The starting design is a 64-residue helical minibinder set against orotidine 5'-phosphate decarboxylase.

Target sequence: MQLTAQEQRARKKICLALDSFYDFEAIKHCLVELSPVVGLFKIGKELFTRFGPDVVKLVHDFGAEVFLDLKYHDIPNTVKGAAYAATQIGVYLFNVHASGGLKMMQAALEGAKEASTAHRLRLPKIIGVTVLTSIDQQTLHTDLQIPGSLEAHVLHLAQLTQQAGLDGIVCSSADLQAIRRHLPSDFLYVTPGIQGPNTAAGNDQKRVLTPRQAIQAGASILVIGRAITAALDRVAAAFEILGDIVKTEQDEC

Starting binder sequence: SKMTPAEKRRYRNRIQFNYIMELVVKNRDNRSHGIAYFEPLEKLAKEGTPEQREEVKEAIKKYL

Here is the predicted structure of the unmutated complex.
Amino acid sequence: MQLTAQEQRARKKICLALDSFYDFEAIKHCLVELSPVVGLFKIGKELFTRFGPDVVKLVHDFGAEVFLDLKYHDIPNTVKGAAYAATQIGVYLFNVHASGGLKMMQAALEGAKEASTAHRLRLPKIIGVTVLTSIDQQTLHTDLQIPGSLEAHVLHLAQLTQQAGLDGIVCSSADLQAIRRHLPSDFLYVTPGIQGPNTAAGNDQKRVLTPRQAIQAGASILVIGRAITAALDRVAAAFEILGDIVKTEQDEC
Amino acid sequence: SKMTPAEKRRYRNRIQFNYIMELVVKNRDNRSHGIAYFEPLEKLAKEGTPEQREEVKEAIKKYL
Repeated sequence: MQLTAQEQRARKKICLALDSFYDFEAIKHCLVELSPVVGLFKIGKELFTRFGPDVVKLVHDFGAEVFLDLKYHDIPNTVKGAAYAATQIGVYLFNVHASGGLKMMQAALEGAKEASTAHRLRLPKIIGVTVLTSIDQQTLHTDLQIPGSLEAHVLHLAQLTQQAGLDGIVCSSADLQAIRRHLPSDFLYVTPGIQGPNTAAGNDQKRVLTPRQAIQAGASILVIGRAITAALDRVAAAFEILGDIVKTEQDEC
Repeated sequence: SKMTPAEKRRYRNRIQFNYIMELVVKNRDNRSHGIAYFEPLEKLAKEGTPEQREEVKEAIKKYL
């Protein structure tokens, strides 16, 4: 018995954030349980600093893919080199800060393409980070001295990411519909802050969507944390999320 | 689905077991993978069916 074709497509849209894991055996145990149902695992700065490429290899050993969430932000030549190395590691997806500018984002794409060609490697998806979720309107205006609304700045950075030839952005569920109207239909949206379909109480984020709602709003990949990692039964929570995403294919009217 | 909790656990166990067994086959040329995969397979089979336990025994003979 295997996942259905619909379930396998849904599995590829689920990305588990590994932010709460601090040792290699805990990550391995998580992969044993969840890689059958979760297709992507997000590796951030802490895990990559602690374990380097070995944690990427661990995810690949369990038949899953990696979102390398290091948010490259440096002068163009340095980001080109980092993108080259990320491509050699074999990650499915990595991100860069769009506020690094057009030339930096183009250099990321150039580095990934060079490694892909030179080593006959899959070209990773590259997405832009627009405005970090910790930055509100006041922080944007006061600390960063960026004029205009937060929404306008997010859209500008998303459009700049598309102009650089990158594949998509990290985008909150609140911004999906507004931003999608201005971008190509094949642009990718990696959406954090997703709750489980049956989570009723203890909402610790302002407005969060269920997996089904996020996909219907245009999310391409869902980044999920506590909805799985803090669940009493992590396997059950992951299967429920999978089933909720599958429902988006059944509701095509 | 409208499965009972027990039916859901059995379905999920079989999905997990078959997935890890496929990894054993895919990675048969990497000796380190055998140890890493067979501990989880034995646990899933213990919680599963006699058929799963026999499948693990046969996989040990074939790939280790």

All structures and binding effects described here are computed, and none has been measured.

The binder's first helix supplies most of the interface. Its Tyr11, Ile15 and Asn18 meet the target's N-terminal end, while Arg12 lies against target Ala236 and Phe239. Binder Gln16 and Tyr19 both touch target Pro36 and form hydrogen bonds nearby, and binder Ile20 and Leu23 rest on target Phe62. From the second helix, Tyr37 also reaches target Phe62, and Pro40 sits against target Val32.

## Asn30 to Trp

Q: What happens when Asn30, in a binder loop, becomes Trp?

A: The mutant ranks far lower than the starting design. Asn30 has no consistent contact with the target, yet with Trp the binder cannot be placed reliably. The contacts do not explain this, though the loop's shape may depend on Asn.

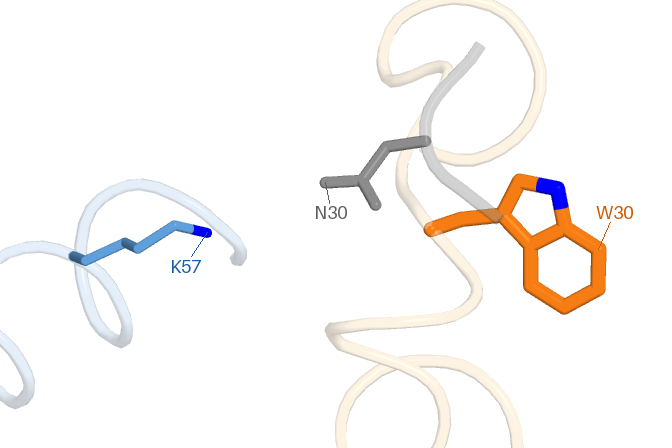
Binder Asn30 (gray) to Trp (orange), overlaid on the earlier design's pose, with target Lys57 (blue). Each close-up shows one of several predicted models, with close polar atoms joined by dashes; the text goes by what most predictions agree on, which may be fewer bonds.

## Pro40 to Tyr

Q: How does Pro40 to Tyr, in the binder's second helix, fare?

A: It ranks higher and becomes the best design so far. Pro touches only target Val32, whereas Tyr covers Val32 and Glu33. Binder Gln16, Ile20 and His33 gain packing against target Phe239, Val32 and Asp61, respectively, while binder Tyr19 stops packing against target Phe62. Wider coverage may help, as may removing a proline from a helix.

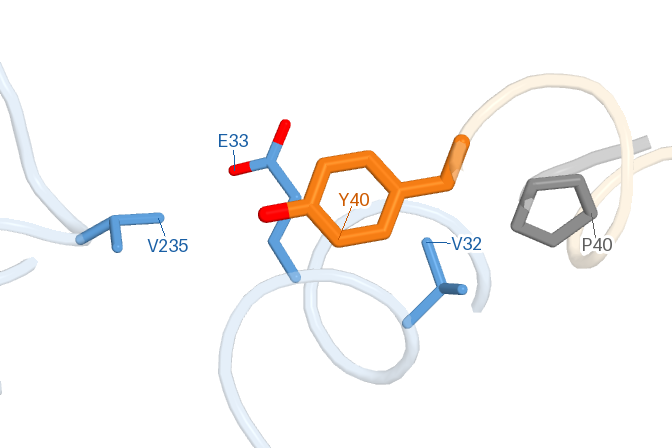
Pro40 to Tyr, with target Val32, Glu33 and Val235.

## Arg12 to Val

Q: What follows from Arg12 to Val in the binder's first helix?

A: The mutation is computed to be strongly unfavorable. Arg12 lies along target Ala236 and Phe239, and with Val no dependable arrangement of the complex emerges. A short, branched side chain may lack the reach, and it also suits a helix less well.

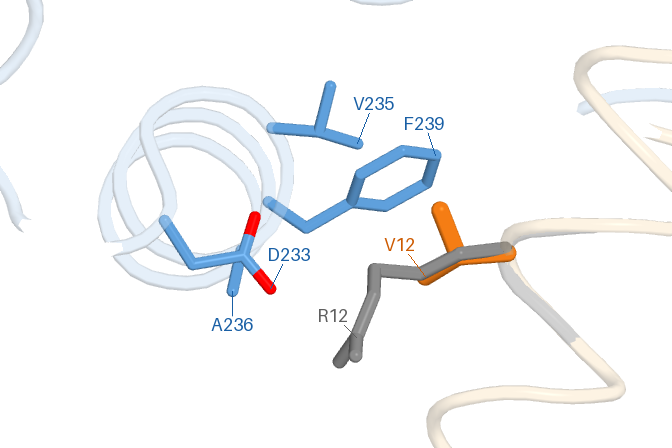
Arg12 to Val, overlaid on the earlier design's pose, with target Asp233, Val235, Ala236 and Phe239.

## Gln16 to Trp

Q: Where does Gln16 to Trp, in the binder's first helix, rank?

A: It ranks far lower than the best design so far. Gln hydrogen-bonds to the backbone of target Glu33 and touches Pro36, Val235 and Phe239. Trp bonds to the target's Val32 backbone instead and retains only the Pro36 packing. Binder Tyr37 also loses its bond to target Asp61, although binder Glu39 gains one to target His29. The bulky ring probably shifts the fit.

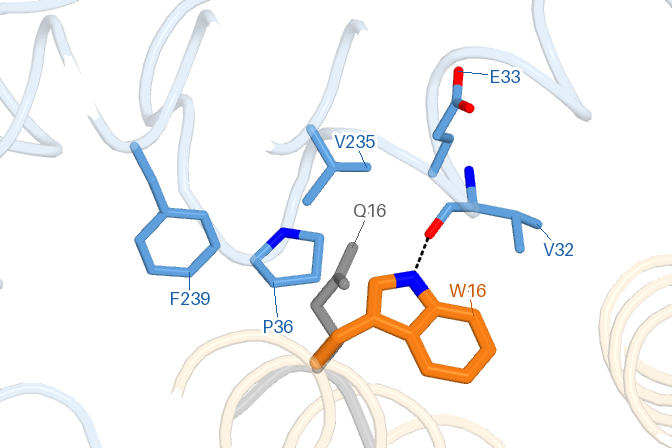
Gln16 to Trp, with target Val32, Glu33, Pro36, Val235 and Phe239.

## Asn30 to Tyr

Q: What does Asn30 to Tyr do in the binder's loop?

A: It is computed to be very unfavorable. In the best design so far, Asn30 only grazes target Lys57 and Asp61, and with Tyr the binder's placement becomes uncertain. Both aromatic replacements behave alike, suggesting that this loop position accommodates large rings poorly.

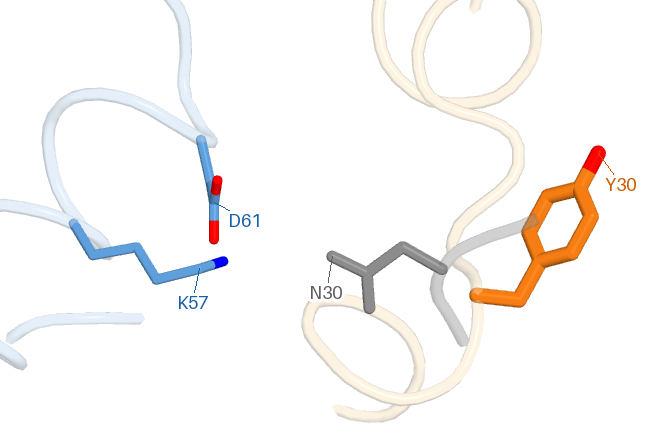
Asn30 to Tyr, with target Lys57 and Asp61.

## Arg12 to Tyr

Q: How does the binder respond to Arg12 to Tyr?

A: The mutant ranks far lower. Tyr keeps the contacts with target Ala236 and Phe239 and adds Val235. Elsewhere, hydrogen bonds to target Asp61 are lost or rearranged, and binder Glu39 approaches the like-charged target Glu25, while binder Arg9 gains a salt bridge to target Asp233. Together with the Val result, this suggests that Arg's flexible length or charge matters.

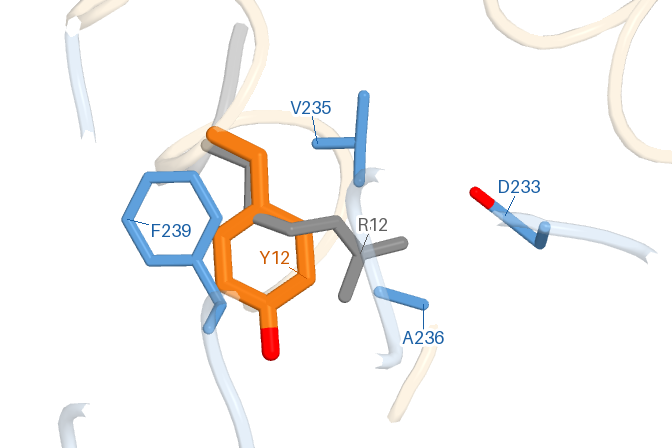
Arg12 to Tyr, with target Asp233, Val235, Ala236 and Phe239.

## Arg14 to Lys

Q: What is the effect of Arg14 to Lys in the binder's first helix?

A: The swap is computed to be unfavorable. Both side chains are positive and touch target Met1, so the local contact offers no explanation. Farther away, binder Gln16 leaves target Phe239 and binder Tyr37 loses its bond to target Asp61, while new hydrogen bonds reach target Lys28 and His29.

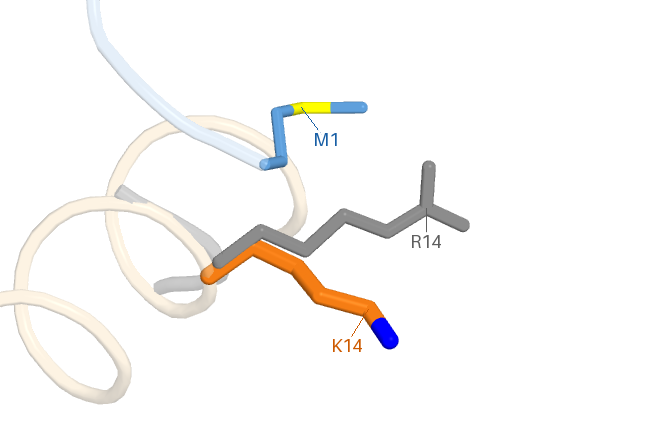
Arg14 to Lys, with target Met1.

## Ile20 to Tyr

Q: How does Ile20 to Tyr, in the binder's first helix, compare?

A: It ranks far lower. Ile rests on target Val32; Tyr adds Pro36 and Phe62 and hydrogen-bonds to the target backbone at Leu31 and Val32. Among other shifts, however, binder His33 loses its bond to target Asp61 and its packing against Phe62. The larger ring may make its contacts at its neighbors' expense.

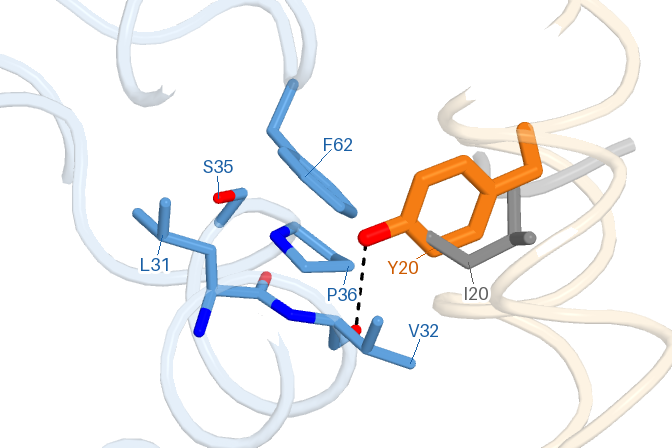
Ile20 to Tyr, with target Leu31, Val32, Ser35, Pro36 and Phe62.

## Arg14 to Ala

Q: What comes of changing binder Arg14 to Ala?

A: This mutation is computed to be strongly unfavorable. Ala still touches target Met1, but binder His33 and Tyr37 lose their hydrogen bonds to target Asp61, even as packing increases around target Phe62. Since Lys costs less than Ala, length or positive charge may contribute, with Arg preferred over both.

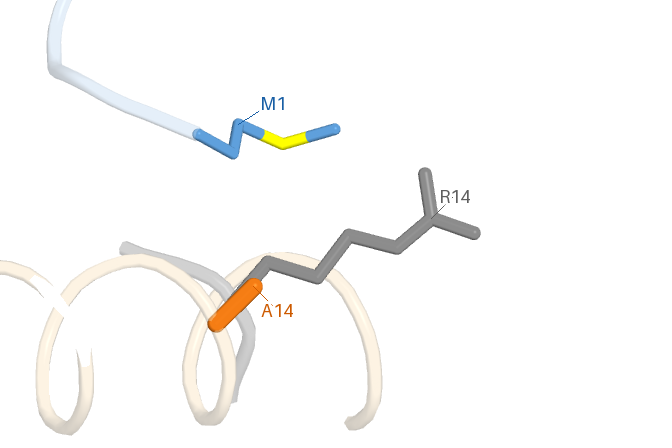
Arg14 to Ala, with target Met1.

## Ile20 to Leu

Q: Where does the binder rank with Ile20 to Leu?

A: It ranks higher, so Leu20 joins Tyr40 in the best design so far. Leu only brushes target Val32, where Ile is well seated, and binder Gln16 loses contact with target Phe239. These contacts do not account for the gain. Leu may help by favoring a helix without adding the bulk of Tyr.

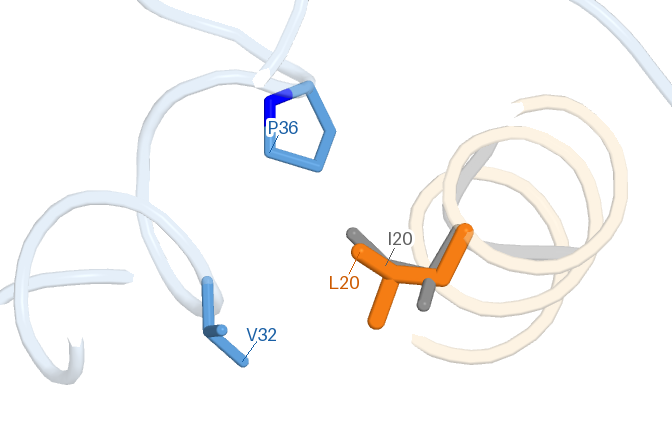
Ile20 to Leu, with target Val32 and Pro36.

## Tyr19 to Thr

Q: What happens with Tyr19 to Thr in the binder's first helix?

A: The mutant ranks far lower than the best design so far. Tyr lies against target Ser35 and Pro36 and hydrogen-bonds to target Arg11 and the backbone of Phe62 and Gly63. Thr keeps only the Pro36 contact and is probably too small to fill the site.

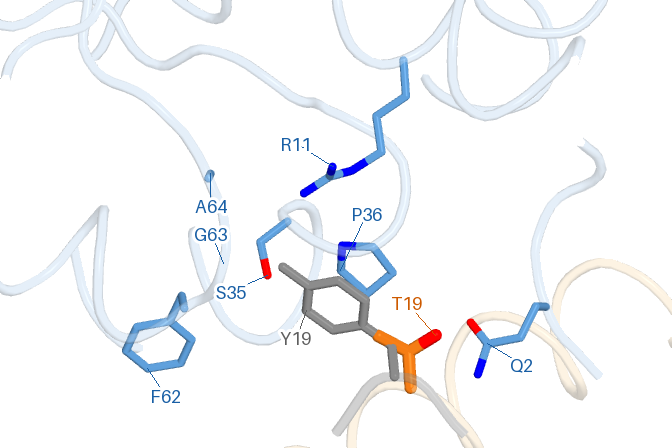
Tyr19 to Thr, with target residues including Arg11, Ser35, Pro36, Phe62 and Gly63.

## Tyr19 to Leu

Q: How does binder Tyr19 to Leu fare?

A: It is computed to be highly unfavorable. Leu touches target Leu3 and Pro36 but gives up target Ser35 and all of Tyr's hydrogen bonds. Hydrophobic character alone appears insufficient here.

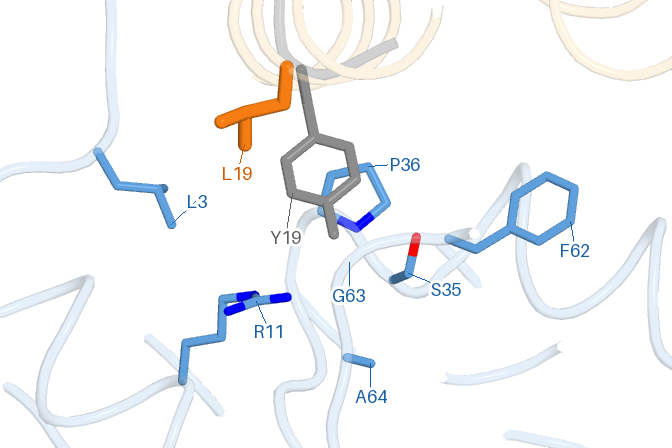
Tyr19 to Leu, with target residues including Leu3, Arg11, Ser35 and Pro36.

## Tyr19 to Glu

Q: What does binder Tyr19 to Glu do?

A: This mutant ranks far lower. Its position on the target is too uncertain to assign contacts. Although Glu could in principle pair with target Arg11, it removes the ring that covers target Ser35 and Pro36 and may put a charge where water is scarce.

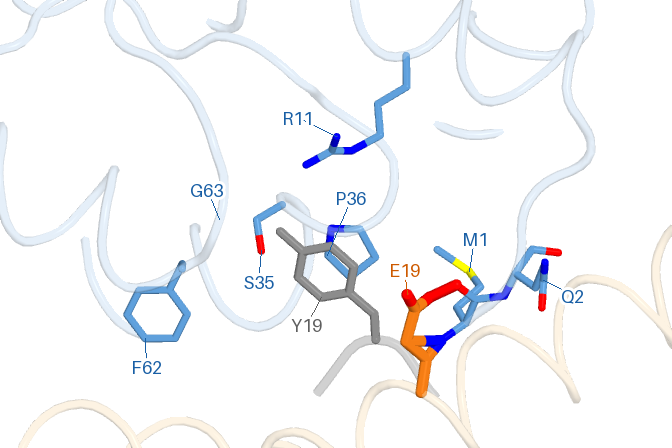
Tyr19 to Glu, with target residues including Arg11, Ser35, Pro36 and Phe62.

## Leu23 to His

Q: What is the result of Leu23 to His in the binder's first helix?

A: The change is computed to be very unfavorable. Leu sits against target Phe62, whereas His merely skims target Asp61. Binder Asn27, Ser32 and Tyr37 lose hydrogen bonds to the target. Binder Val24 now reaches target Phe62, but that ring seems better served by nonpolar Leu at position 23.

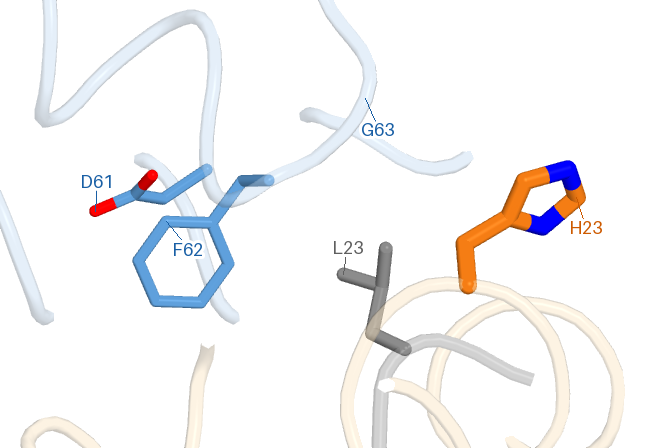
Leu23 to His, with target Asp61, Phe62 and Gly63.

## Tyr40 to Lys

Q: How does binder Tyr40 to Lys compare with the best design so far?

A: The two rank about the same, and Tyr40 stays. Lys keeps target Val32 but not Glu33. Binder Gln16 loses its bond to the target's Glu33 backbone, while binder Arg12 gains a salt bridge to target Glu240. The tie suggests that the earlier gain owes more to removing Pro than to adding a ring.

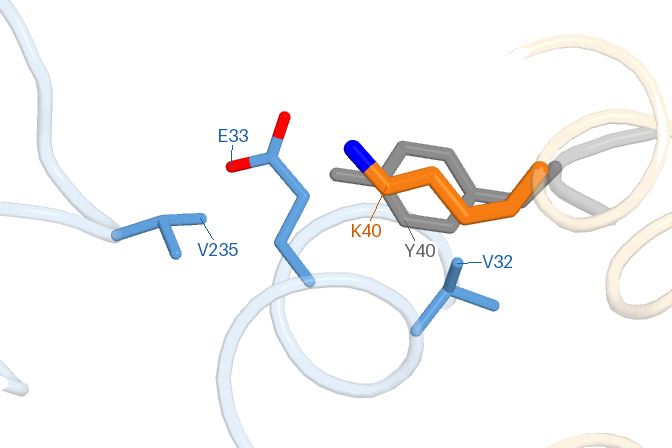
Tyr40 to Lys, with target Val32, Glu33 and Val235.

## Tyr37 to Leu

Q: What follows from Tyr37 to Leu in the binder's second helix?

A: The mutation is computed to be favorable and is carried forward. Leu gives up Tyr's hydrogen bond to the target's Asp61 backbone but stays against Phe62. Binder Leu20 gains packing with target Pro36, and binder His33 bonds to target Lys28. The smaller side chain may let the helices settle more comfortably.

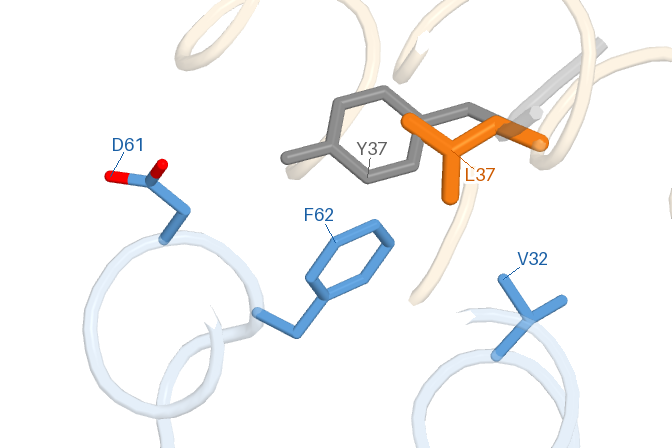
Tyr37 to Leu, with target Val32, Asp61 and Phe62.

## Tyr19 to Phe

Q: Where does binder Tyr19 to Phe rank?

A: It is roughly level with the best design so far, which keeps Tyr19. Phe loses the hydrogen bonds but packs against target Arg11, Ser35, Pro36 and Gly63. Given the results for Thr, Leu and Glu, the aromatic ring appears to matter more than the hydroxyl.

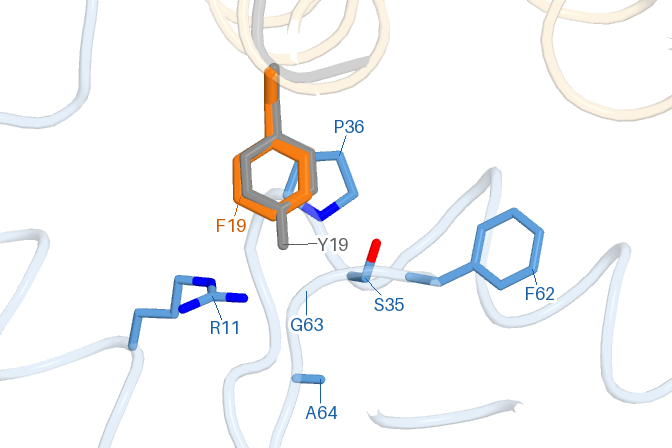
Tyr19 to Phe, with target residues including Arg11, Ser35, Pro36 and Gly63.

## Ile15 to Val

Q: What is the effect of Ile15 to Val in the binder's first helix?

A: It is computed to be about neutral, and Ile15 stays. Val retains target Leu3 and Phe239 while losing Met1 and Gln2, and binder Tyr11 gains packing against target Glu7. Ile's extra reach appears dispensable.

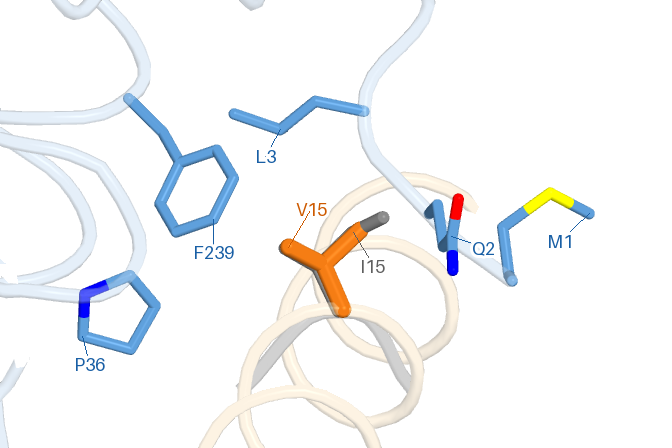
Ile15 to Val, with target Met1, Gln2, Leu3, Pro36 and Phe239.

## What the target wants

The best design overall combines Pro40 to Tyr, Ile20 to Leu and Tyr37 to Leu. It ranks far higher than the start, and its interface is predicted with confidence.

Final binder sequence: SKMTPAEKRRYRNRIQFNYLMELVVKNRDNRSHGIALFEYLEKLAKEGTPEQREEVKEAIKKYL

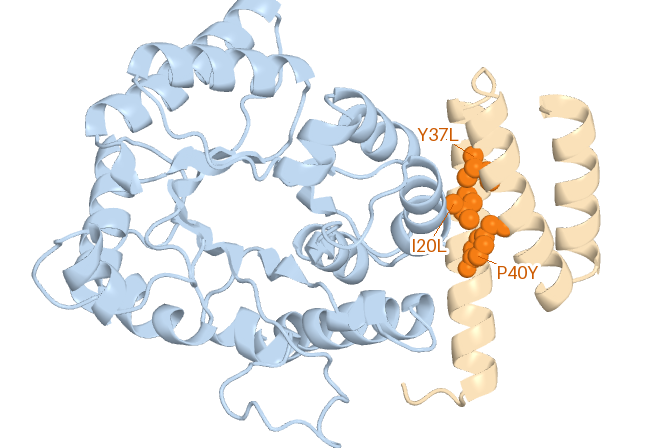
The final complex, with the target pale blue, the binder pale orange and the side chains that differ from the start as orange spheres.

The predictions favor an aromatic ring, Tyr or Phe, at binder position 19, against target Ser35 and Pro36. Around it they favor medium-sized nonpolar side chains: Leu20 facing target Val32 and Pro36, and Leu23 and Leu37 facing target Phe62. They also favor keeping binder Arg12 by target Ala236 and Phe239, binder Gln16 by the target's Glu33 backbone, and binder Arg14, whose role is less clear. Binder position 40 accepts Tyr or Lys, and position 15 accepts Ile or Val. Binder Tyr11, Asn18, Lys26, Asn27, Ser32 and His33 supply modelled hydrogen bonds, but no mutant tests them.

The predictions disfavor Pro at binder position 40, large aromatic rings at 12, 16, 20 and 30, His at 23, shorter replacements for Arg12 or Arg14, and loss of the ring at 19. Across this surface, they favor side chains of suitable size and shape over those that simply add contacts.